Scientist: The target is a bacterial DUF86 domain-containing protein: MYFVDKDKLTQKLTYLQALTDDYHESKNNQYAFERIAQMLIESSVDIGNMIIDAFILRDPGNYKDVIDILELENVITKETQQAINKTINIRKQFTYNYTALDIKAIMPMFDDALPYYKQFIKEVTTFLQQENVPVTAFGKGEN

The starting minibinder is: SRETDYLIRKALREAYFGLDYILIFDPNLSPENAREIRSIMGELHHLLKTYKTVDEDFLNKGATIMKKVINILKKVFQ

Predicted structure:
């Protein structure tokens, strides 16, 4: 038996919202932009893993697979999945190639993805409201 | 198909959470039935987490587990 800490999930969604709210101001300082861009990726994947665990979705093989599973299980739309996965493709540059980041190439990618990170928050929140029913006993009635 | 696989997995998840509800909220649940419910929940959890596709092996194991679910529900709700 296991469960997901719903308060922690809410905290992570709130944090992700704050990242999206601060995104445009972050472009005035390269280190602020780099941190926000990196955490957009990491926070969304972390939230995805929590949903996978809470709703017993299949185990992911990698970062992109986390987002793919959410789309396959109708947590998020295909549009959201595709947009976020484009930014996940460059996750390792922030971790391992941070001395040679191509900000001119990276920033437009996140500019394009930002609306879909906001949409991700909305889609996950909607899913949690629909799936936020207490564990219902089999045959105990509807809803 | 993708829609069918989703629905099959969803049904198994609903069985898991239905059994969990009984563990949490049935004050008259016998220790023996509680152990059986936890065992079935473990089987459901393992099947759901480890299979990437709803293949023939998944379906055969899922059907076997669902027979156990039906049987324990009969015991609990007789």
């Amino acid at each position: 038996m296991y469960f997901v800490d719903k308060d922690k999930l809410t905290q992570k969604l709130t944090y992700l919202q704050a990242l999206t709210d601060d995104y445009h101001e972050s472009k005035n300082n390269q280190y602020a932009f780099e941190r926000i861009a990196q955490m957009l990726i990491e926070s969304s994947v972390d939230i995805g893993n929590m949903i996978i665990d809470a709703f017993i979705l299949r185990d992911p093989g990698n970062y992109k697979d986390v987002i793919d599973i959410l789309e396959l299980e109708n947590v998020i739309t295909k549009e959201t999945q595709q947009a976020i996965n484009k930014t996940i493709n460059i996750r390792k540059q922030f971790t391992y190639n941070y001395t040679a980041l191509d900000i001119k190439a990276i920033m437009p990618m996140f500019d394009d993805a930002l609306p879909y990170y906001k949409q991700f928050i909305k889609e996950v929140t909607t899913f949690l409201q629909q799936e936020n029913v207490p564990v219902t006993a089999f045959g105990k009635g509807e809803n | 198909s993708r829609e069918t696989d989703y629905l099959i997995r969803k049904a198994l998840r609903e069985a898991y959470f239905g059994l969990d509800y009984i563990l949490i909220f049935d004050p008259n649940l016998s220790p023996e039935n509680a152990r059986e419910i936890r065992s079935i929940m473990g089987e459901l959890h393992h099947l759901l987490k480890t299979y990437k596709t709803v293949d023939e092996d998944f379906l055969n194991k899922g059907a076997t587990i669902m027979k156990k679910v039906i049987n324990i529900l009969k015991k609990v709700f007789q």

Colleague: All structures and binding changes here come from computer predictions, not lab measurements.

Scientist: In the first round, what does the binder mutation D20T do to binding?

Colleague: Predicted binding is essentially unchanged. On the binder's first helix, D20 only grazes target M1, and threonine grazes target T136 instead, so neither seems to contribute much. Contacts elsewhere rearrange without net benefit, and the starting design remains the parent sequence.

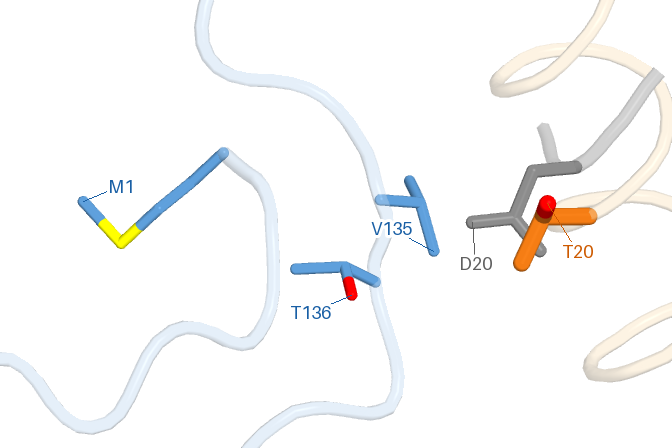
D20T near target M1, V135 and T136, with the old side chain gray, the new one orange and target residues blue. These views use one predicted model apiece and draw its polar contacts as dashes; the description keeps to bonds found in a majority of the models.

Scientist: Does H45D with L48M bind more tightly or more loosely than the parent sequence?

Colleague: Far more loosely, in the prediction. Both original residues sit on the second helix against target I56, and the variant cannot be placed reliably. A negative charge beside that hydrophobic side chain may be costly, but the pair doesn't separate the two mutations' effects.

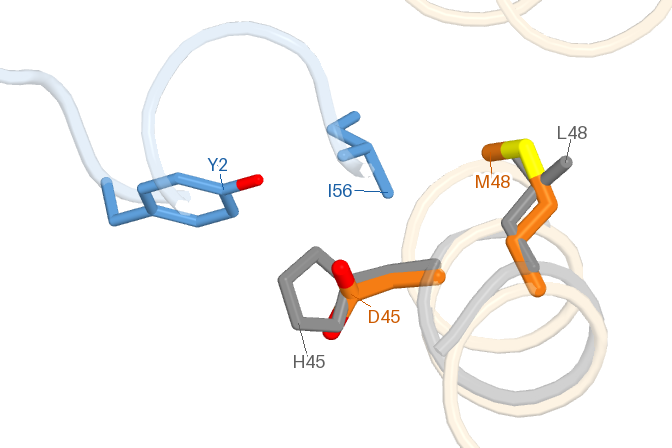
H45D and L48M laid onto the earlier design's pose, with target Y2 and I56.

Scientist: Does D20E leave affinity intact?

Colleague: Yes, predicted affinity holds. The longer glutamate rests against target M1, which aspartate only brushes, and binder I24 also meets M1. This extra packing brings no evident benefit, so the parent sequence stays.

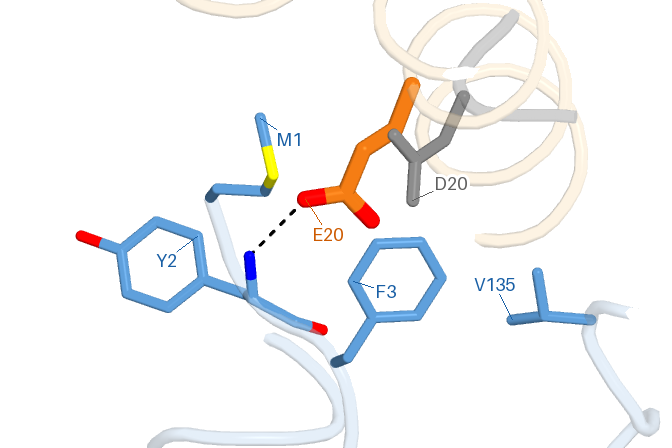
D20E with target M1, Y2, F3 and V135.

Scientist: Good or bad for binding: R13K?

Colleague: Neither, as modelled. R13, on the first helix, lies against target L57 and forms a salt bridge with target E73. Lysine loses the packing but keeps the bridge, suggesting that the positive charge matters most. R13 stays.

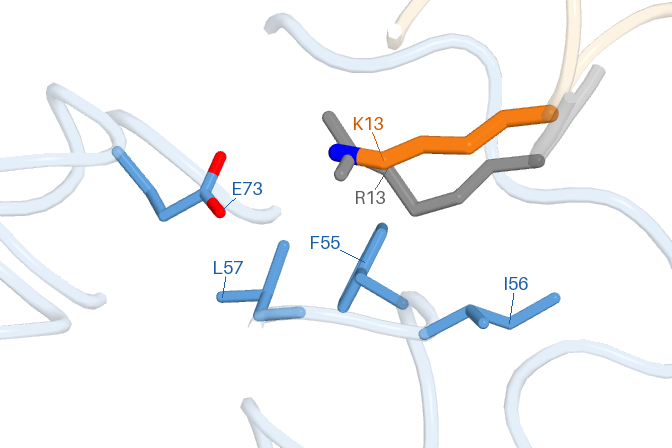
R13K with target F55, I56, L57 and E73.

Scientist: What happens with R13F and L23T together?

Colleague: Predicted binding becomes much weaker, with no dependable placement. Phenylalanine cannot reproduce arginine's salt bridge to target E73, while threonine offers less hydrophobic surface where L23, also on the first helix, meets target M1. Either could contribute.

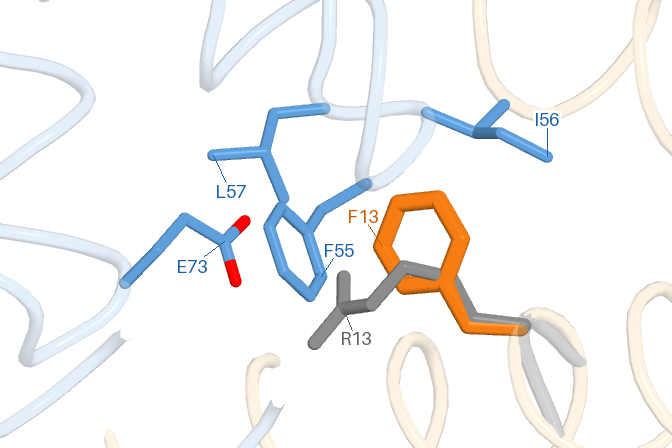
R13F laid onto the earlier design's pose, with target F55, I56, L57 and E73.

Scientist: Is binding tighter or looser with Y16H?

Colleague: Neither; it is expected to be about the same, so Y16 stays. The binder shifts, but histidine rests on target I56 as tyrosine does. A smaller ring apparently suffices at this first-helix position.

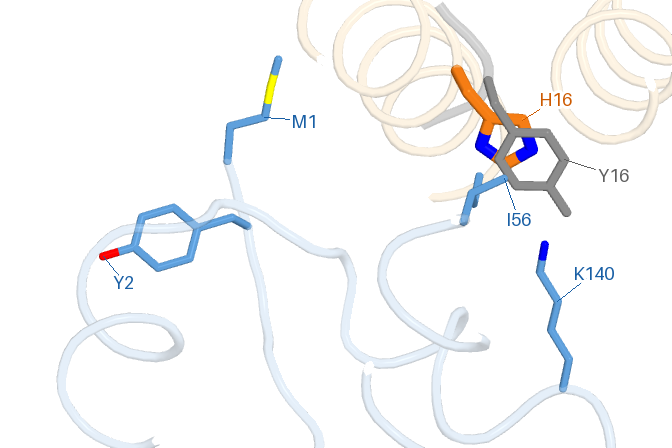
Y16H with target M1, Y2, I56 and K140.

Scientist: Does affinity survive G18T with D20S?

Colleague: Yes, computed affinity is about level. Position 18 on the first helix has no stable target contact before or after. S20 trades aspartate's glancing touch on target M1 for packing and a hydrogen bond with target T136. A new hydrogen bond need not help, perhaps because it replaces one to water. Neither mutation is kept.

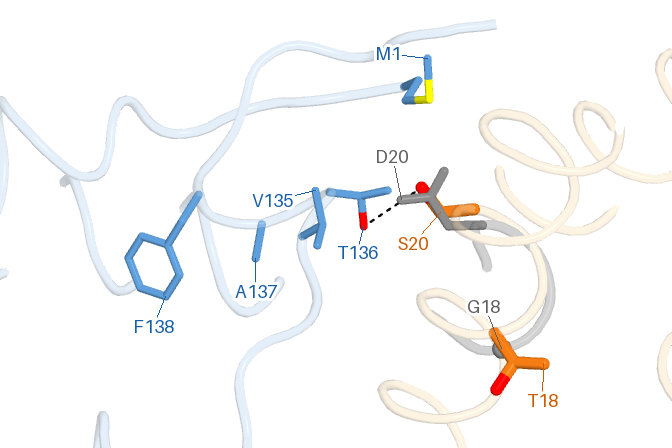
G18T and D20S with target M1, V135, T136, A137 and F138.

Scientist: Is L48W good or bad for binding?

Colleague: Very bad, by the prediction. L48 on the second helix sits against target I56, and with tryptophan no trustworthy binding arrangement emerges. The bulky indole probably doesn't fit the space that leucine fills.

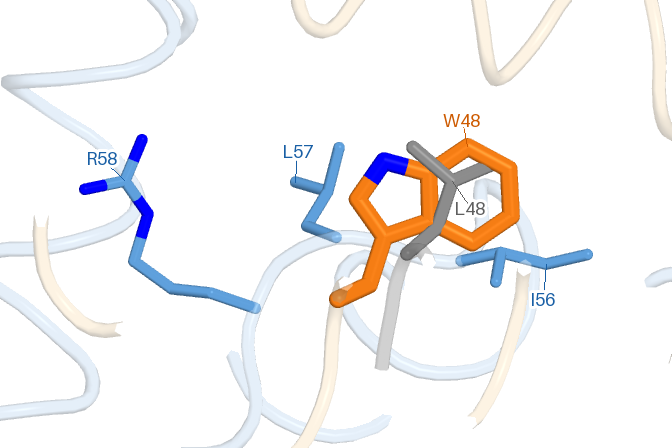
L48W with target I56, L57 and R58.

Scientist: What consequence does K49R have?

Colleague: Predicted binding becomes stronger, and K49R enters the parent sequence. Like lysine, this second-helix arginine forms salt bridges with target D53 and D59, packs against I56 and D59, and hydrogen-bonds to the backbones of L57 and D59. It loses the bond to target I52's backbone and the packing on L57, so the contacts alone don't explain the gain. Its broad guanidinium group may suit the two carboxylates better.

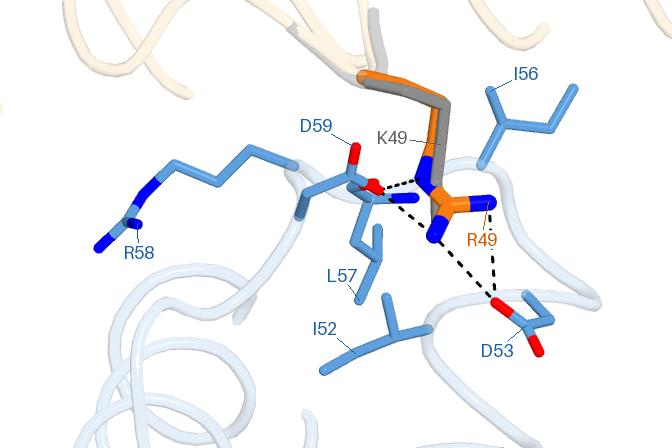
K49R with target I52, D53, I56, L57, R58 and D59.

Scientist: Does R49D bind more tightly or more loosely than this new parent sequence?

Colleague: Much more loosely, as modelled, with no reliable pose. Aspartate puts a short, negative side chain where arginine pairs with target D53 and D59, probably turning attraction into repulsion.

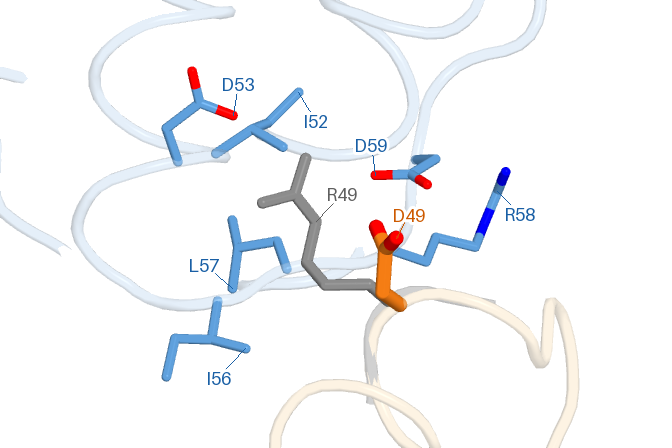
R49D laid onto the earlier design's pose, with target I52, D53, I56, L57, R58 and D59.

Scientist: Does I24E preserve affinity?

Colleague: Yes, predicted affinity is similar. In the parent sequence, I24 on the first helix contacts target T136 and K140, whereas glutamate merely skims target M1. Elsewhere, target R58 gains a salt bridge with binder D5, but loses packing with binder K52 and has the like-charged binder R9 nearby. These changes may be minor or may cancel. I24 stays.

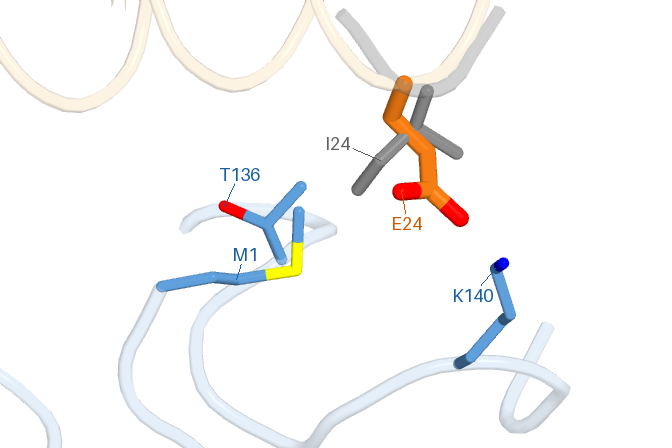
I24E with target M1, T136 and K140.

Scientist: Good or bad: R13S?

Colleague: Bad, with a large predicted loss and no convincing placement. Serine is uncharged and presumably too short to replace either arginine's bridge to target E73 or its packing against target L57.

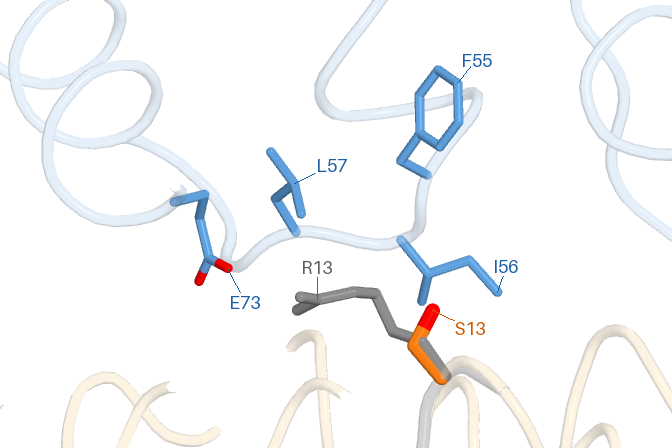
R13S laid onto the earlier design's pose, with target F55, I56, L57 and E73.

Scientist: How does Y21M affect binding?

Colleague: Computed binding hardly moves, and Y21 stays. This first-helix tyrosine lightly touches target V135, and methionine lightly touches target T136. Binder F17 picks up V135 while binder D20 lets go of T136, which looks like an even trade at the interface's margin.

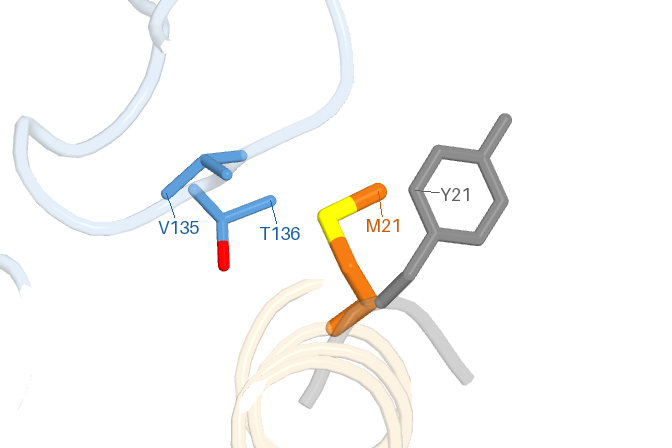
Y21M with target V135 and T136.

Scientist: Is binding tighter or looser with R13F alone?

Colleague: Far looser, the prediction says, and the pose is again uncertain. So R13F does that damage without L23T. A hydrophobic ring might suit target L57, but it cannot pair with target E73, a likely reason why lysine is tolerated here and phenylalanine is not.

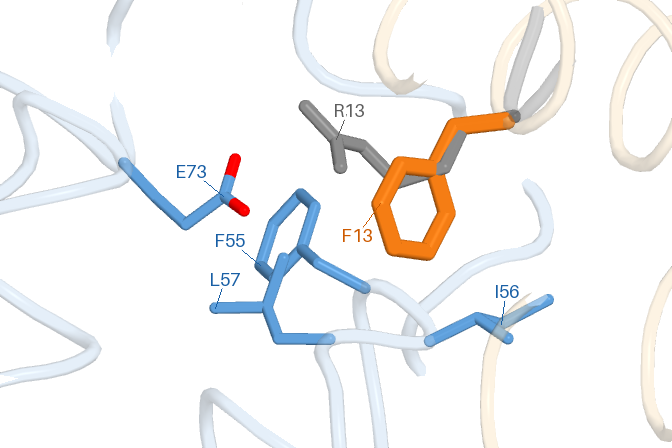
R13F laid onto the earlier design's pose, with target F55, I56, L57 and E73.

Scientist: Do Y16M and R49M together leave affinity intact?

Colleague: No, predicted affinity drops sharply, and the binder has no well-defined placement. Y16M removes a ring that lies on target I56, and R49M removes the charge that pairs with target D53 and D59. Losing those bridges is a plausible cause, but neither mutation is tested alone.

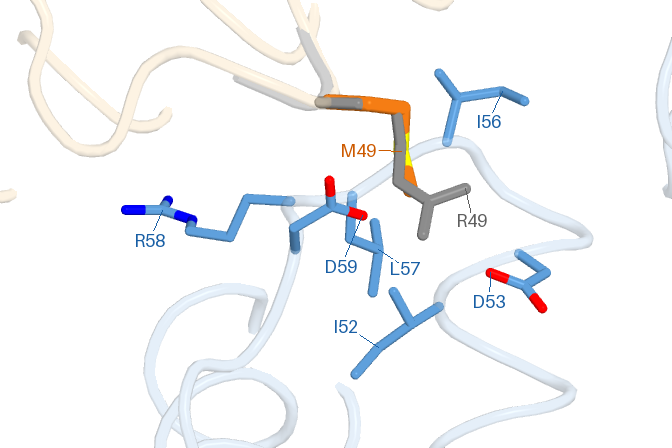
R49M with target I52, D53, I56, L57, R58 and D59.

Scientist: Is H45M good or bad?

Colleague: Bad; modelled binding is weaker. In the parent sequence, H45 touches target Y2 and I56. Methionine keeps only I56, although binder R49 gains a hydrogen bond to target D53's backbone. The contacts don't settle the cause, but this site may prefer a polar side chain that isn't acidic.

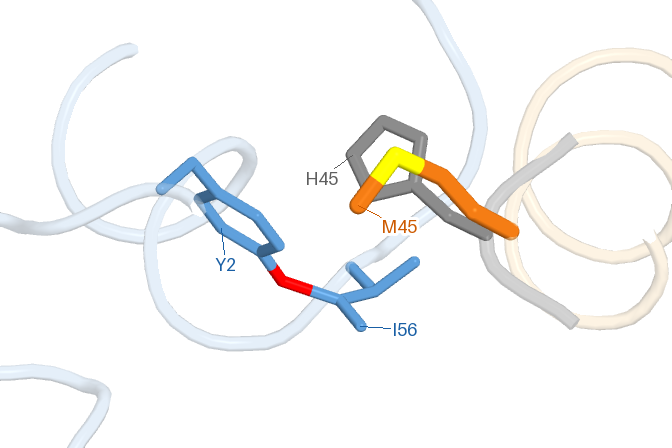
H45M with target Y2 and I56.

Scientist: What follows from combining R9S and H45K?

Colleague: Binding is predicted to strengthen, and both join the parent sequence. R9, on the first helix, brushes target R58 and E73, while serine makes no lasting contact. K45 keeps target I56 and loses Y2, so that Y2 contact appears dispensable. Binder R2, Y6 and R49 gain hydrogen bonds to target N74, E131 and the I52 backbone, respectively, while binder Y6, D20 and K52 lose some packing. Removing R9 may ease repulsion from target R58, and lysine offers I56 a hydrocarbon stem while keeping a polar tip. Neither mutation can be credited separately.

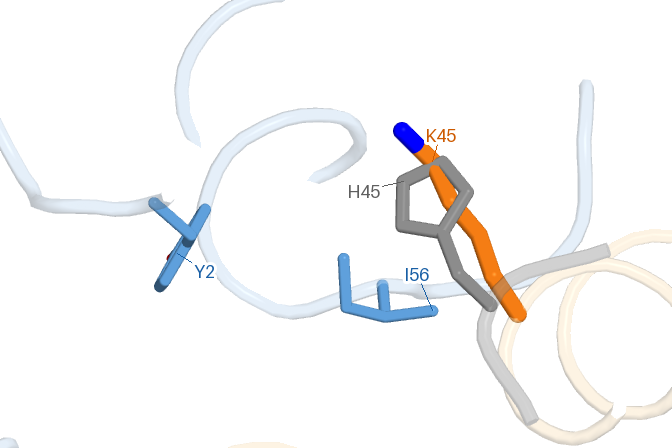
H45K with target Y2 and I56.

Scientist: Does Y6L then bind more tightly or more loosely?

Colleague: More tightly, as computed, and it is carried forward. Y6 on the first helix lies against target N74 and hydrogen-bonds to target E131. Leucine gives up that bond and nestles against both E73 and N74, while binder R13 gains packing on target F55. The compact side chain may let the helix seat better.

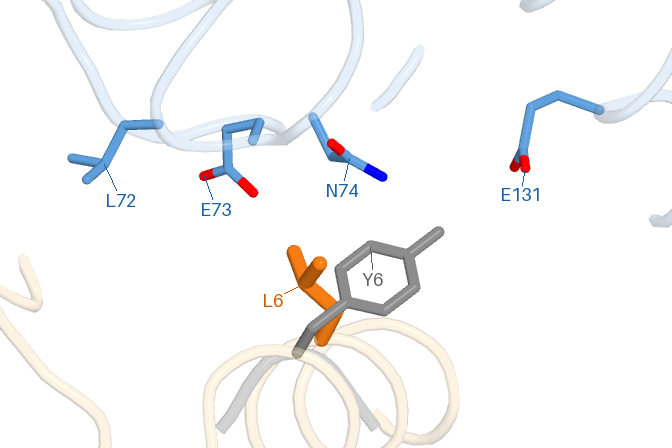
Y6L with target L72, E73, N74 and E131.

Scientist: Is affinity intact after R13P?

Colleague: No, expected affinity falls steeply. Here R13 bridges to target E73, packs against F55 and L57, and hydrogen-bonds to F55's backbone. Proline loses all of this and meets target T136 in a different pose. Besides lacking the charge, it probably distorts the first helix.

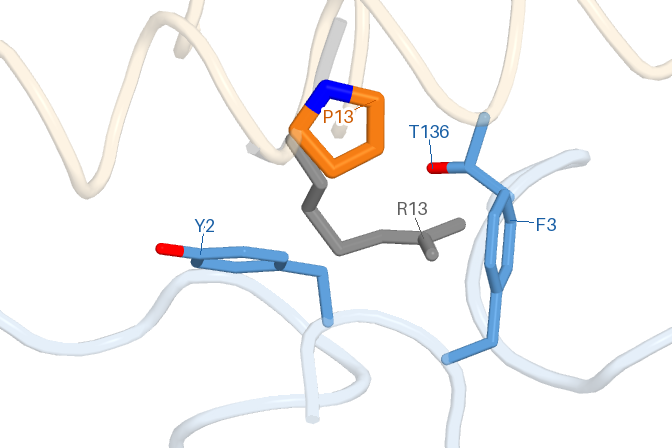
R13P with the old binder laid onto the new pose, showing target Y2, F3 and T136.

Scientist: Which design is best overall?

Colleague: The one carrying Y6L, R9S, H45K and K49R. It is predicted to bind far better than the start, with a confidently modelled interface: SRETDLLISKALREAYFGLDYILIFDPNLSPENAREIRSIMGELKHLLRTYKTVDEDFLNKGATIMKKVINILKKVFQ

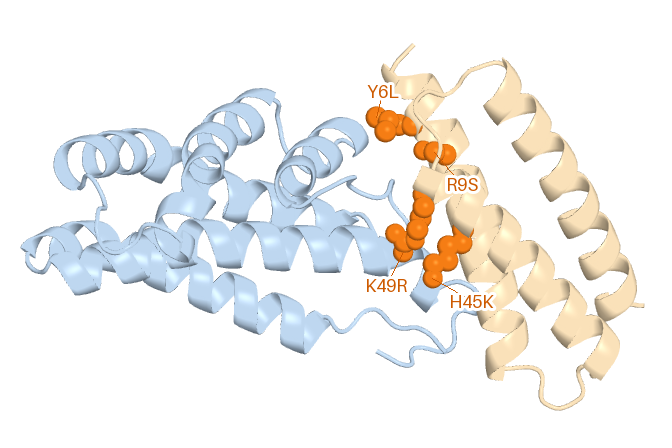
The final complex, with the target pale blue, the binder pale orange and side chains that differ from the start as orange spheres.

Scientist: What does this target want from a binder?

Colleague: The predictions favor two positive anchors around a hydrophobic contact. Binder position 13 needs a long, positive side chain to reach target E73; arginine and lysine both serve. At position 49, facing target D53, D59 and the neighboring backbone, arginine does better than lysine.

Between the anchors, binder Y16, F17, K45 and L48 surround target I56. Either tyrosine or histidine suits 16, and leucine suits 48. Lysine at 45 is favored together with serine at 9, and leucine beats tyrosine at 6, beside target E73 and N74. Binder F17 and R2, which bridges to target E71, are never varied, so their importance is untested. The mutations tried at 18, 20, 21 and 24 make little difference.

The predictions argue against uncharged residues at 13, an acid at 49, tryptophan at 48 and methionine at 45. Aspartate at 45 and methionine at 49 are also suspect, though each appears only alongside another mutation.